Mutations in an antibody Fv modelled against a Pararhodobacter protein phosphatase

Target, the Pararhodobacter protein phosphatase: MTFSISSLALRGGTLALCPLPVTPVERAAVAAFAPDLVVSMTRLDEMTALEAGDLPDWLRGQGIGWRHFPVADYDVPPDDADWTGLAQAVFAVLDRAGTVIVHCRGGLGRSGMLALRLMIDSGEEPDAALTRLRAARPGAVETDAQVAWARRGLSPA

Starting Fv: VH: QVQLVQSGAEVKKPGASVKVSCKASGYNSTKKWMEWVRQAPRQGLEWMGEILSKKDIIRLNQKFKDRVTMTRDTSTSTVYMELSSLRSEDTAVYYCARFPLPSPISYWGQGTLVTVSS VL: DIVMTQTPLSLSVTPGQPASISCRSSQSLLEYFGDLLLYWYLHKPGQPPQLLIYEVSKRASGVPDRFSGSGSGTDFTLKISRVEAEDVGVYYCMQFAKYPPTFGGGTKVEIK

Backbone model:
């Protein structure tokens, strides 16, 4: 499957999803997309194993902001993850008509879950949000647990 | 190497207009906000407005709303700020800049002195 | 508009001595964003402003560790642990938590 960046409008900005950008061609696509912020959901050991451990330094060299929100593949964020801090950083960019890329390994499961949660936290009805997300990136959100985590946005614990 | 290069100094009479250019190189400037800031003699820094070239979105300080026009030429990576109906208090150094949002990177042009005198 | 009030307006410092600059906002910056869009710049004559501190307390690349920022809400501080001759200039805080972004009035730092 070829590397692709899928995007949708959210809060006046652009929310985008892609796989982990590893190769020079993939990274050139990210640079041309010109995001203001990239959120990496891959774990550090996962990125190292995929020869992408230098991604944060590469993003810095491009003048692109970086946040790490690691989640194990096919899983949900742990209870102690700083969701509030991450969401605030993302919304600060989107509210200024900026561009945020969220990625995981394949750009479907973990990054889809995060995108869905951001849409719901912005007030979008959950079923409509999932439909819109999957129209933009087919196969986004891979597990029922990931859907359930994203739906917490309407009823925070 | 990132550079923001501005047009040269200008001397204007009250009531005229001035158009300052800012050419960017070394990064994809059309997809990032460009800020305009001025500093009058012995004064602090004052934000005038900003433009996001890729979406053609312009946000202005209300103080300048009726007198400032911002335009762009994406083929040359250049933005323009035009201030009309000039007054002596508009004498200032005008800067284009990229603010560190959310990147910790800040770029500023060299500044353009505009002198308004009768 | 959020007014940023800096004190002192000027500061004469013996080389090697500490300096402290205060910036107070007319409204809490925490109300708008969680990442505290508060910055410090140094403006030297003949040069464009130089970023020193972003996100309240984080040093920009190449900024010596003698510069530190702190604060929250309405009260923010830039400290220079040992002032050197190259630190002369006018220091500005800036907020971008709410439009329009606004700068403090500046603090001129001189060597005596």
């Amino acid at each position: 499957m070829t590397f692709s960046i899928s995007s949708l409008a959210l809060r006046g900005g652009t929310l985008a999803l892609c796989p982990l950008p590893v190769t020079p061609v993939e990274r050139a696509a990210v640079a041309a997309f010109a995001p203001d912020l990239v959120v990496s959901m891959t774990r550090l050991d996962e990125m190292t194993a995929l020869e992408a451990g230098d991604l944060p330094d590469w993003l810095r060299g491009q003048g692109i902001g970086w946040r790490h929100f690691p989640v194990a593949d096919y899983d949900v964020p742990p209870d102690d993850a700083d969701w509030t801090g991450l969401a605030q950083a993302v919304f600060a960019v989107l509210d200024r008509a900026g561009t945020v890329i969220v990625h995981c390994r394949g750009g479907l499961g973990r990054s889809g879950m995060l995108a869905l949660r951001l849409m719901i936290d912005s007030g979008e009805e959950p079923d409509a949000a999932l439909t819109r997300l999957r129209a933009a990136r087919p196969g986004a959100v891979e597990t029922d647990a990931q859907v359930a985590w994203a739906r917490r946005g309407l009823s925070p614990a | 190497q990132v550079q923001l290069v501005q047009s040269g100094a200008e001397v204007k009479k009250p009531g005229a207009s001035v158009k300052v250019s800012c050419k960017a190189s070394g990064y994809n400037s059309t997809k990032k906000w460009m800020e305009w800031v001025r500093q009058a003699p012995r004064q602090g820094l004052e934000w005038m407005g900003e433009i996001l070239s890729k979406k053609d979105i312009i946000r202005l300080n209300q103080k300048f709303k009726d007198r400032v026009t911002m335009t762009r030429d994406t083929s040359t990576s250049t933005v323009y700020m035009e201030l009309s109906s000039l007054r002596s208090e508009d004498t200032a150094v005008y800067y284009c800049a990229r603010f560190p949002l959310p990147s910790p990177i800040s770029y500023w042009g060299q500044g353009t002195l505009v002198t308004v005198s009768s | 508009d959020i007014v940023m009030t800096q004190t002192p307006l000027s500061l004469s410092v013996t080389p090697g001595q500490p300096a402290s600059i205060s910036c107070r906002s007319s409204q809490s910056l925490l109300e708008y964003f969680g990442d505290l869009l508060l910055y410090w710049y140094l403006h030297k004559p003949g040069q464009p402003p130089q970023l020193l501190i972003y996100e309240v307390s984080k040093r920009a690349s190449g900024v010596p560790d003698r510069f530190s920022g702190s604060g929250s809400g309405t009260d923010f501080t830039l400290k220079i642990s040992r002032v050197e001759a190259e630190d002369v200039g006018v220091y500005y805080c800036m907020q971008f938590a709410k439009y329009p972004p606004t700068f403090g009035g500046g603090t001129k730092v001189e060597i005596k």

Binder residues carry the prefix HC (heavy chain) or LC (light chain), and residues without a prefix belong to the target. Numbering runs sequentially along each chain and follows no antibody scheme. Nothing here has been tested at the bench: the structures and all effects on binding are computed predictions.

The site on the target draws on three stretches of sequence, around A32 to L37, G63 to R67 and A92 to A97. In the first, HC K31 and HC K32 of the starting design hydrogen-bond to the backbone of A32 and P35, respectively, and HC K32 forms a salt bridge with D36. HC P102 rests against D36 and L37 and also reaches V93. In the second, HC S103 and HC I105 meet the loop residue G63, while LC E55 pairs with R67 on a strand. In the third, LC F33 lies against A92, and the helical residue R96 is surrounded by HC W33, HC E35, HC E50, LC F96 and LC Y99.

With HC R59F, in CDR-H2, the modelled interface deteriorates sharply. The original arginine sits close to the like charge of R96, so a neutral replacement might be expected to relieve repulsion. Yet the phenylalanine variant cannot be placed reliably on the target. The contacts do not explain the loss, and the arginine stays.

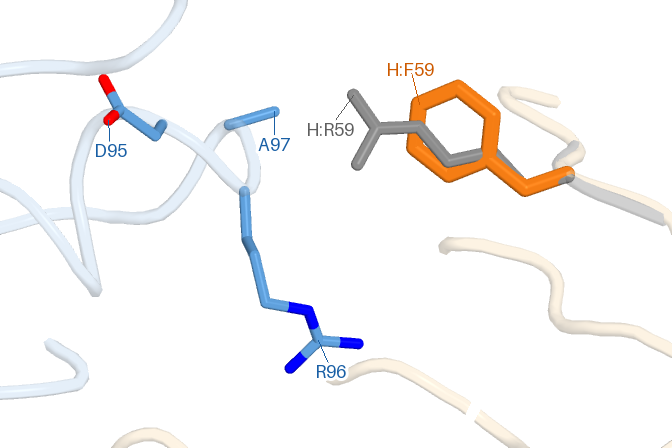
HC R59F, laid onto the earlier design's pose near D95, R96 and A97, with the old side chain in gray, the new one in orange and target residues in blue. Only one of the repeated predictions is pictured each time, with dashes for its possible hydrogen bonds; a bond that most other predictions lack is treated as absent in the text.

LC Y99E, in CDR-L3, leaves the modelled interface about as good as before. The tyrosine hydrogen-bonds to R96, whereas the glutamate finds no lasting partner despite its complementary charge. That hydrogen bond therefore appears dispensable, but the mutation offers no advantage and is not kept.

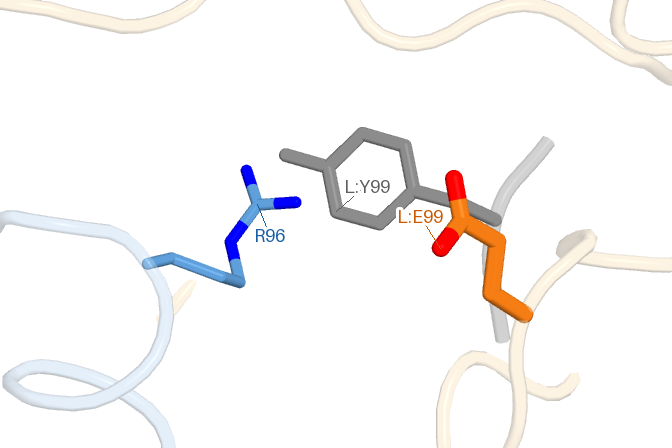
LC Y99E beside target R96.

HC K31L, in CDR-H1, causes a large deterioration. The lysine donates a hydrogen bond to the backbone of A32, which a leucine side chain cannot do, and the variant has no convincing binding pose. A polar group able to reach the target backbone seems to matter here, at least in the starting design.

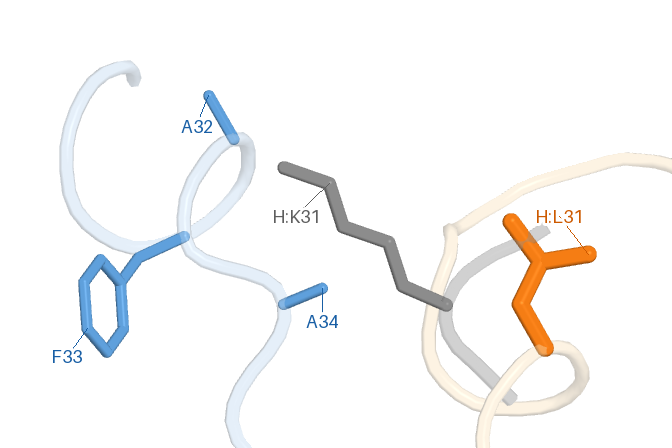
HC K31L with target A32, F33 and A34.

When CDR-H2 receives HC I57F, the modelled interface deteriorates severely. The isoleucine only grazes A97, and with phenylalanine the position of the Fv becomes uncertain. The larger ring may be hard to accommodate, although so slight a contact gives little evidence for a cause.

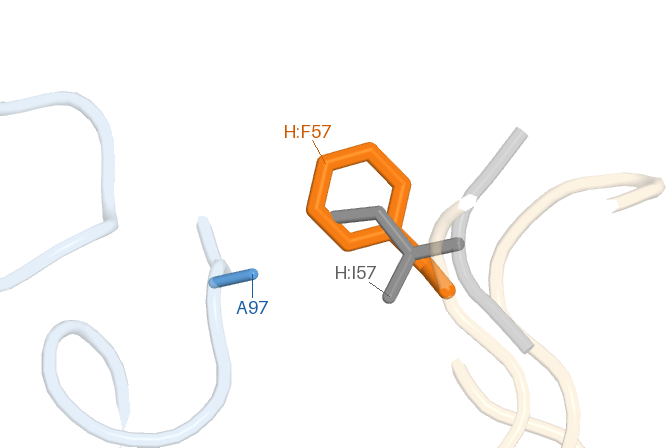
HC I57F next to target A97.

The CDR-L3 mutation LC F96G makes the modelled interface deteriorate. The phenylalanine ring lies against R96, and without it no dependable pose emerges. Glycine both removes that packing surface and makes the loop more flexible, and either effect could contribute.

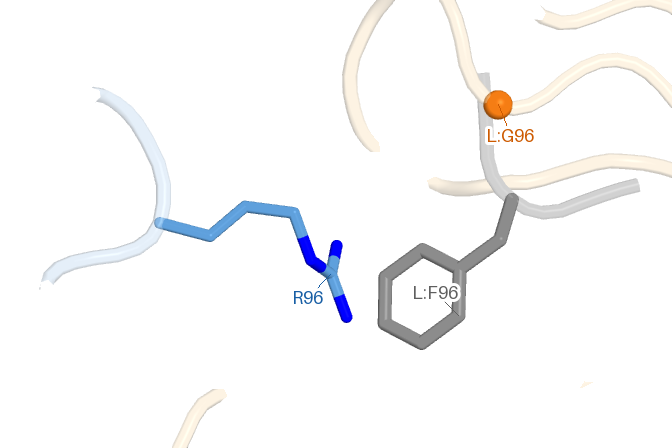
LC F96G and target R96.

For HC E50L, in CDR-H2, the deterioration is large. The glutamate forms a salt bridge with R96, while the leucine variant yields no well-defined complex. A plausible reading is that this arrangement around the arginine tolerates poorly a hydrocarbon in place of a compensating charge. The starting design remains the best design so far.

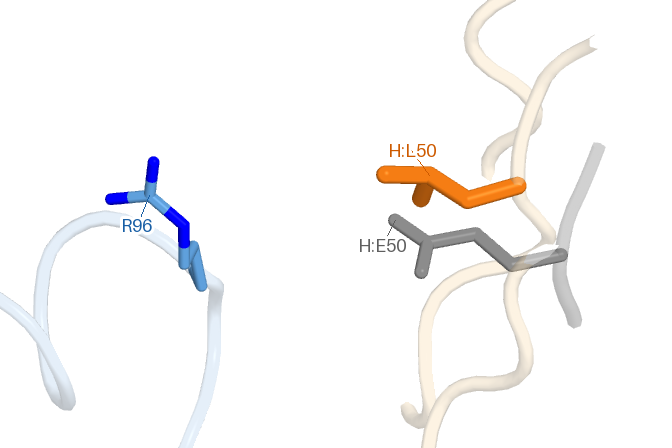
HC E50L shown with target R96.

With LC F33Y, in CDR-L1, the modelled interface improves greatly. Where phenylalanine meets only A92, tyrosine fits against Q88, F91, A92 and D95 and hydrogen-bonds to D95. Elsewhere, HC L101 gains packing against R96. The only added group is a hydroxyl, which probably anchors the ring to the aspartate and so seats it along the helix. This variant becomes the best design so far.

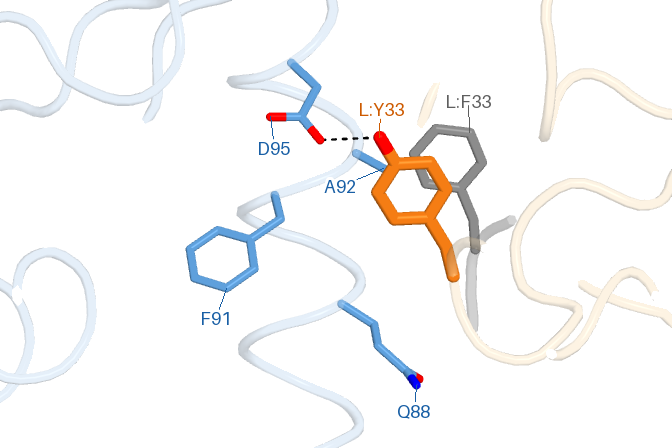
LC F33Y with target Q88, F91, A92 and D95.

Adding LC P101F, in CDR-L3, makes no appreciable difference to the quality of the modelled interface. The proline has no persistent contact, and the phenylalanine reaches R96. However, LC F96 loses its own packing against that arginine, and HC K32 loses a hydrogen bond to the backbone of A34. Gains and losses appear to cancel, and the proline is retained.

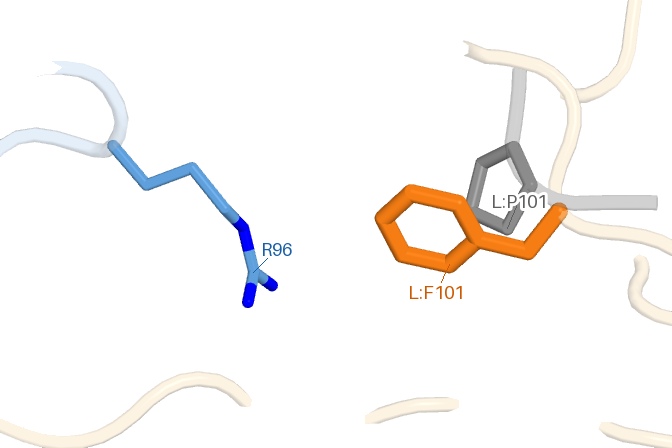
LC P101F near target R96.

Under HC W33D, in CDR-H1, the modelled interface deteriorates markedly. Tryptophan both lies against R96 and hydrogen-bonds to its backbone, and aspartate replaces these contacts with a salt bridge. HC L52 and HC K54 pick up packing against R96 and A97, respectively, but HC K31 lets go of A32 and A34, and HC K32 loses its bond to the A34 backbone. The pattern suggests that the heavy chain shifts when the large ring is removed, at a cost that a new charge pair does not repay.

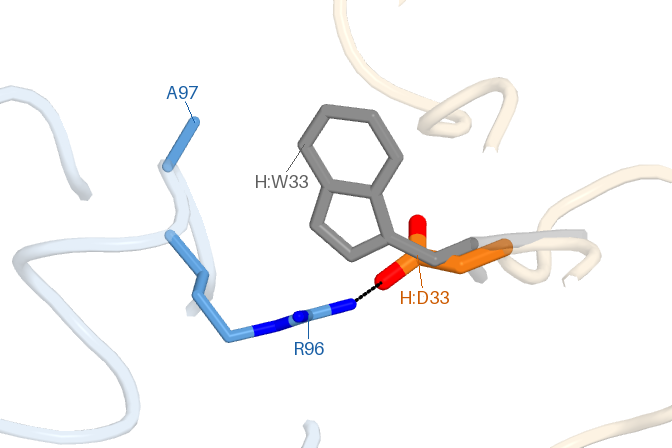
HC W33D alongside target R96 and A97.

LC Y33N brings a plain deterioration relative to the best design so far. Asparagine merely brushes Q88 and A92, giving up the tyrosine's broad packing and its bond to D95. Also lost are the hydrogen bonds from HC K32 and HC R98 to the backbone of A34 and G63, and the contact of HC L101 with R96. Polarity alone is apparently insufficient without the reach and surface of the ring.

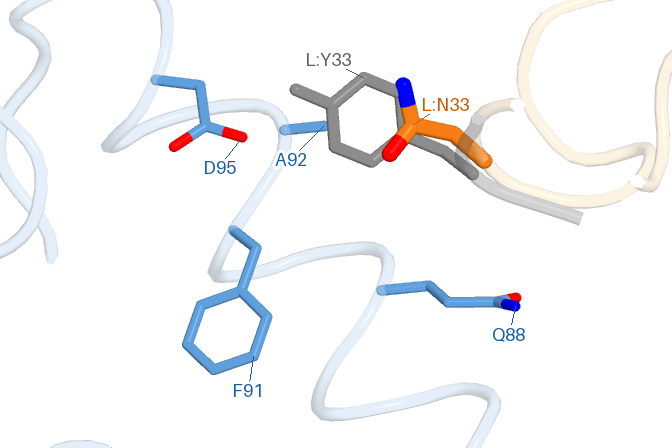
LC Y33N facing target Q88, F91, A92 and D95.

LC F96Y, in CDR-L3, improves the modelled interface. The phenylalanine's packing against R96 gives way to a hydrogen bond from the backbone of LC Y96 to that residue. The backbone of LC A97 also bonds to R96, and HC L101 gains contact with V93, while HC E35 and HC E50 lose their salt bridges to R96. Because the new bonds come from the main chain, the hydroxyl probably acts indirectly, by changing how the loop and the arginine settle together. The mutation joins LC F33Y in the best design so far.

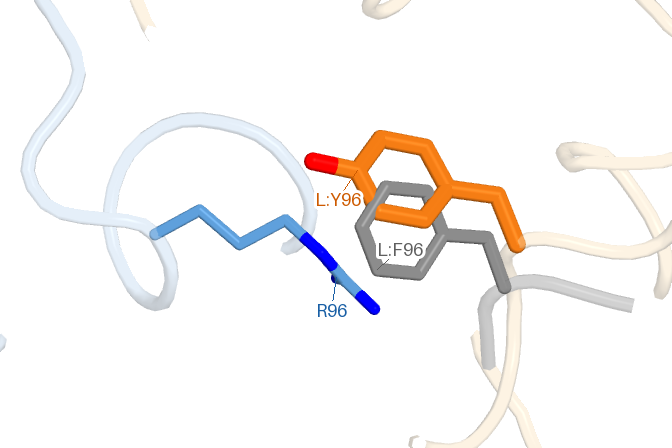
LC F96Y beside target R96.

After the framework mutation LC Y54L, the modelled interface holds roughly level. The tyrosine has a marginal contact with R60, and leucine makes no stable contact. In the heavy chain, HC L101 gains packing against A92 and HC P102 against D36, while HC R98 loses its bond to the G63 backbone. The position seems peripheral, and the mutation is not carried forward.

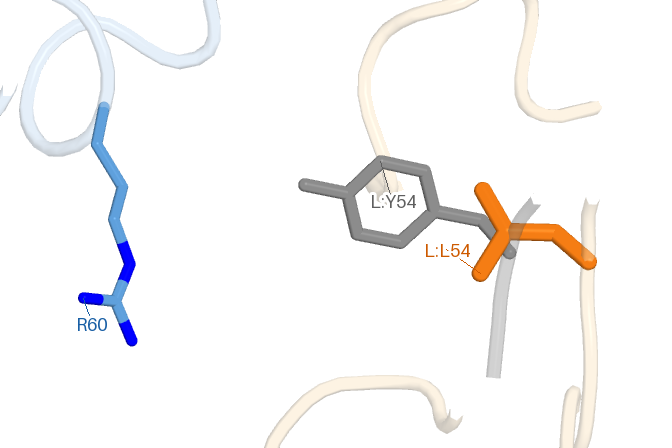
LC Y54L with target R60.

LC E55K, in CDR-L2, makes the modelled interface deteriorate steeply. The glutamate forms a salt bridge with R67, and the lysine variant has no trustworthy pose. Reversing the charge presumably turns an attraction into a repulsion at this strand of the target.

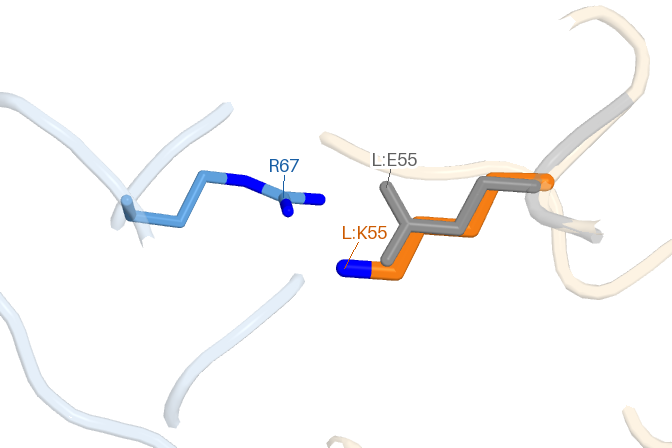
LC E55K, laid onto the earlier design's pose, with target R67.

With LC Y33L, the modelled interface deteriorates by a wide margin. Of the tyrosine's contacts with Q88, F91, A92 and D95, leucine keeps only the one with F91, and its side chain cannot hydrogen-bond. Taken with phenylalanine and asparagine, this suggests that the helix is best matched by a ring and a polar tip together.

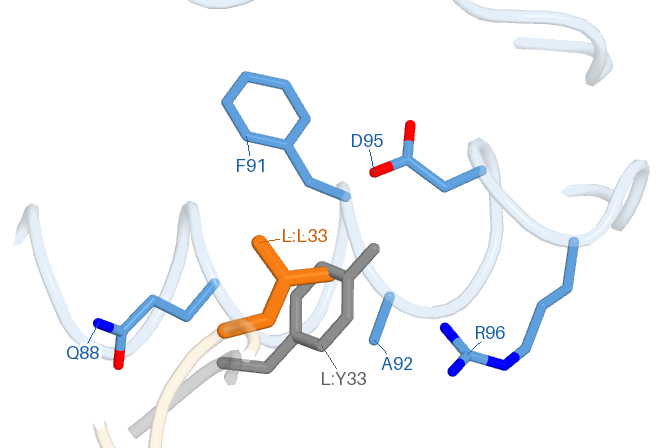
LC Y33L among target Q88, F91, A92, D95 and R96.

LC L37V, in CDR-L1, produces a large deterioration. The leucine touches A92 and R96 only lightly, and valine has no steady contact, although HC N28 gains a hydrogen bond to the backbone of A32. These small changes do not account for the size of the effect. One possibility is that the leucine supports neighbouring binder side chains in a way that the shorter, beta-branched valine cannot.

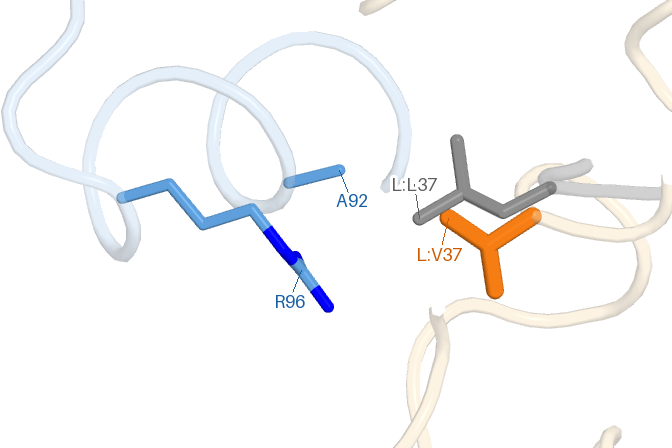
LC L37V near target A92 and R96.

When CDR-H3 takes HC P102L, the modelled interface improves. In the best design so far the proline rests against V93, whereas leucine spans both A89 and V93, one helical turn apart. HC R98 loses its hydrogen bond to the G63 backbone, but wider coverage of this nonpolar patch appears to outweigh the loss. The mutation is kept.

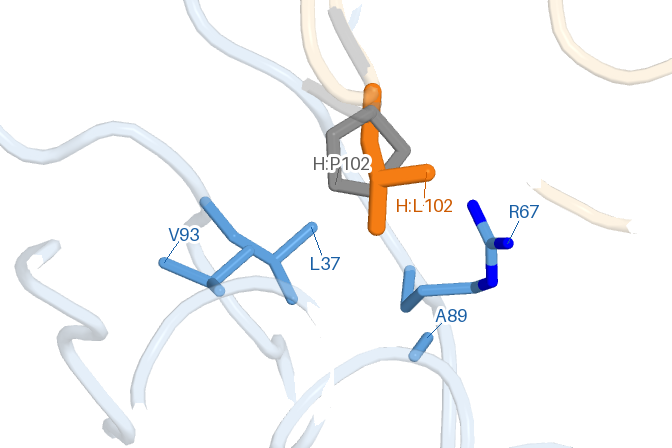
HC P102L with target L37, R67, A89 and V93.

The best design overall combines LC F33Y, LC F96Y and HC P102L. Its modelled interface is greatly improved over that of the starting design, and its pose is predicted with confidence.

Final Fv: VH: QVQLVQSGAEVKKPGASVKVSCKASGYNSTKKWMEWVRQAPRQGLEWMGEILSKKDIIRLNQKFKDRVTMTRDTSTSTVYMELSSLRSEDTAVYYCARFPLLSPISYWGQGTLVTVSS VL: DIVMTQTPLSLSVTPGQPASISCRSSQSLLEYYGDLLLYWYLHKPGQPPQLLIYEVSKRASGVPDRFSGSGSGTDFTLKISRVEAEDVGVYYCMQYAKYPPTFGGGTKVEIK

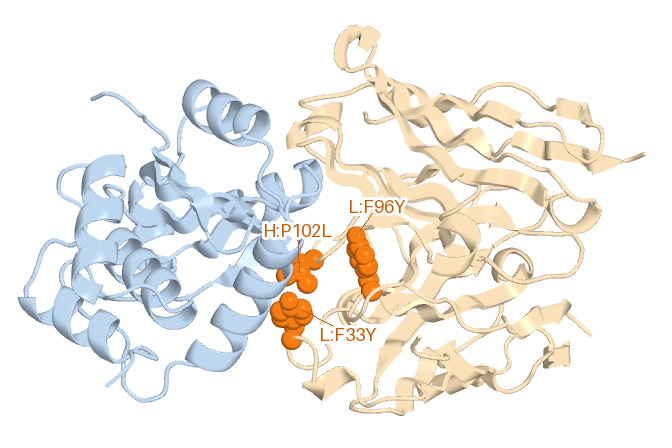
The whole final complex, with the target in pale blue, the binder in pale orange and the side chains that differ from the start as orange spheres.

Against this target, the predictions favor a binder that covers the helix from Q88 to R96 with aromatic and aliphatic side chains and secures them with hydrogen bonds. Tyrosine is the preferred residue among those tried at LC 33, where it lies along the helix and bonds to D95. Leucine at HC 102 covers A89 and V93, flanked by HC L101 and LC L36. Tyrosine is also favored at LC 96. In the final complex it lies against R96 and, like LC A97, bonds to it through the main chain, while HC W33 holds the arginine's backbone. Away from the helix, the models retain complementary charges, with LC E55 opposite R67 and HC K32 opposite D36.

The predictions disfavor replacing the rings at LC 33, LC 96 and HC 33 with smaller residues, or reversing the charge at LC 55. They also argue against the hydrophobic replacements tried for HC K31, HC E50 and HC R59, though these come from the starting design alone, and the HC E50 salt bridge is absent from the final complex. Neither acidic residue introduced near R96 helps. Light contact is also no guarantee that a position is free to change: LC Y54 tolerates leucine, but the models favor leaving HC I57 and LC L37 as they are.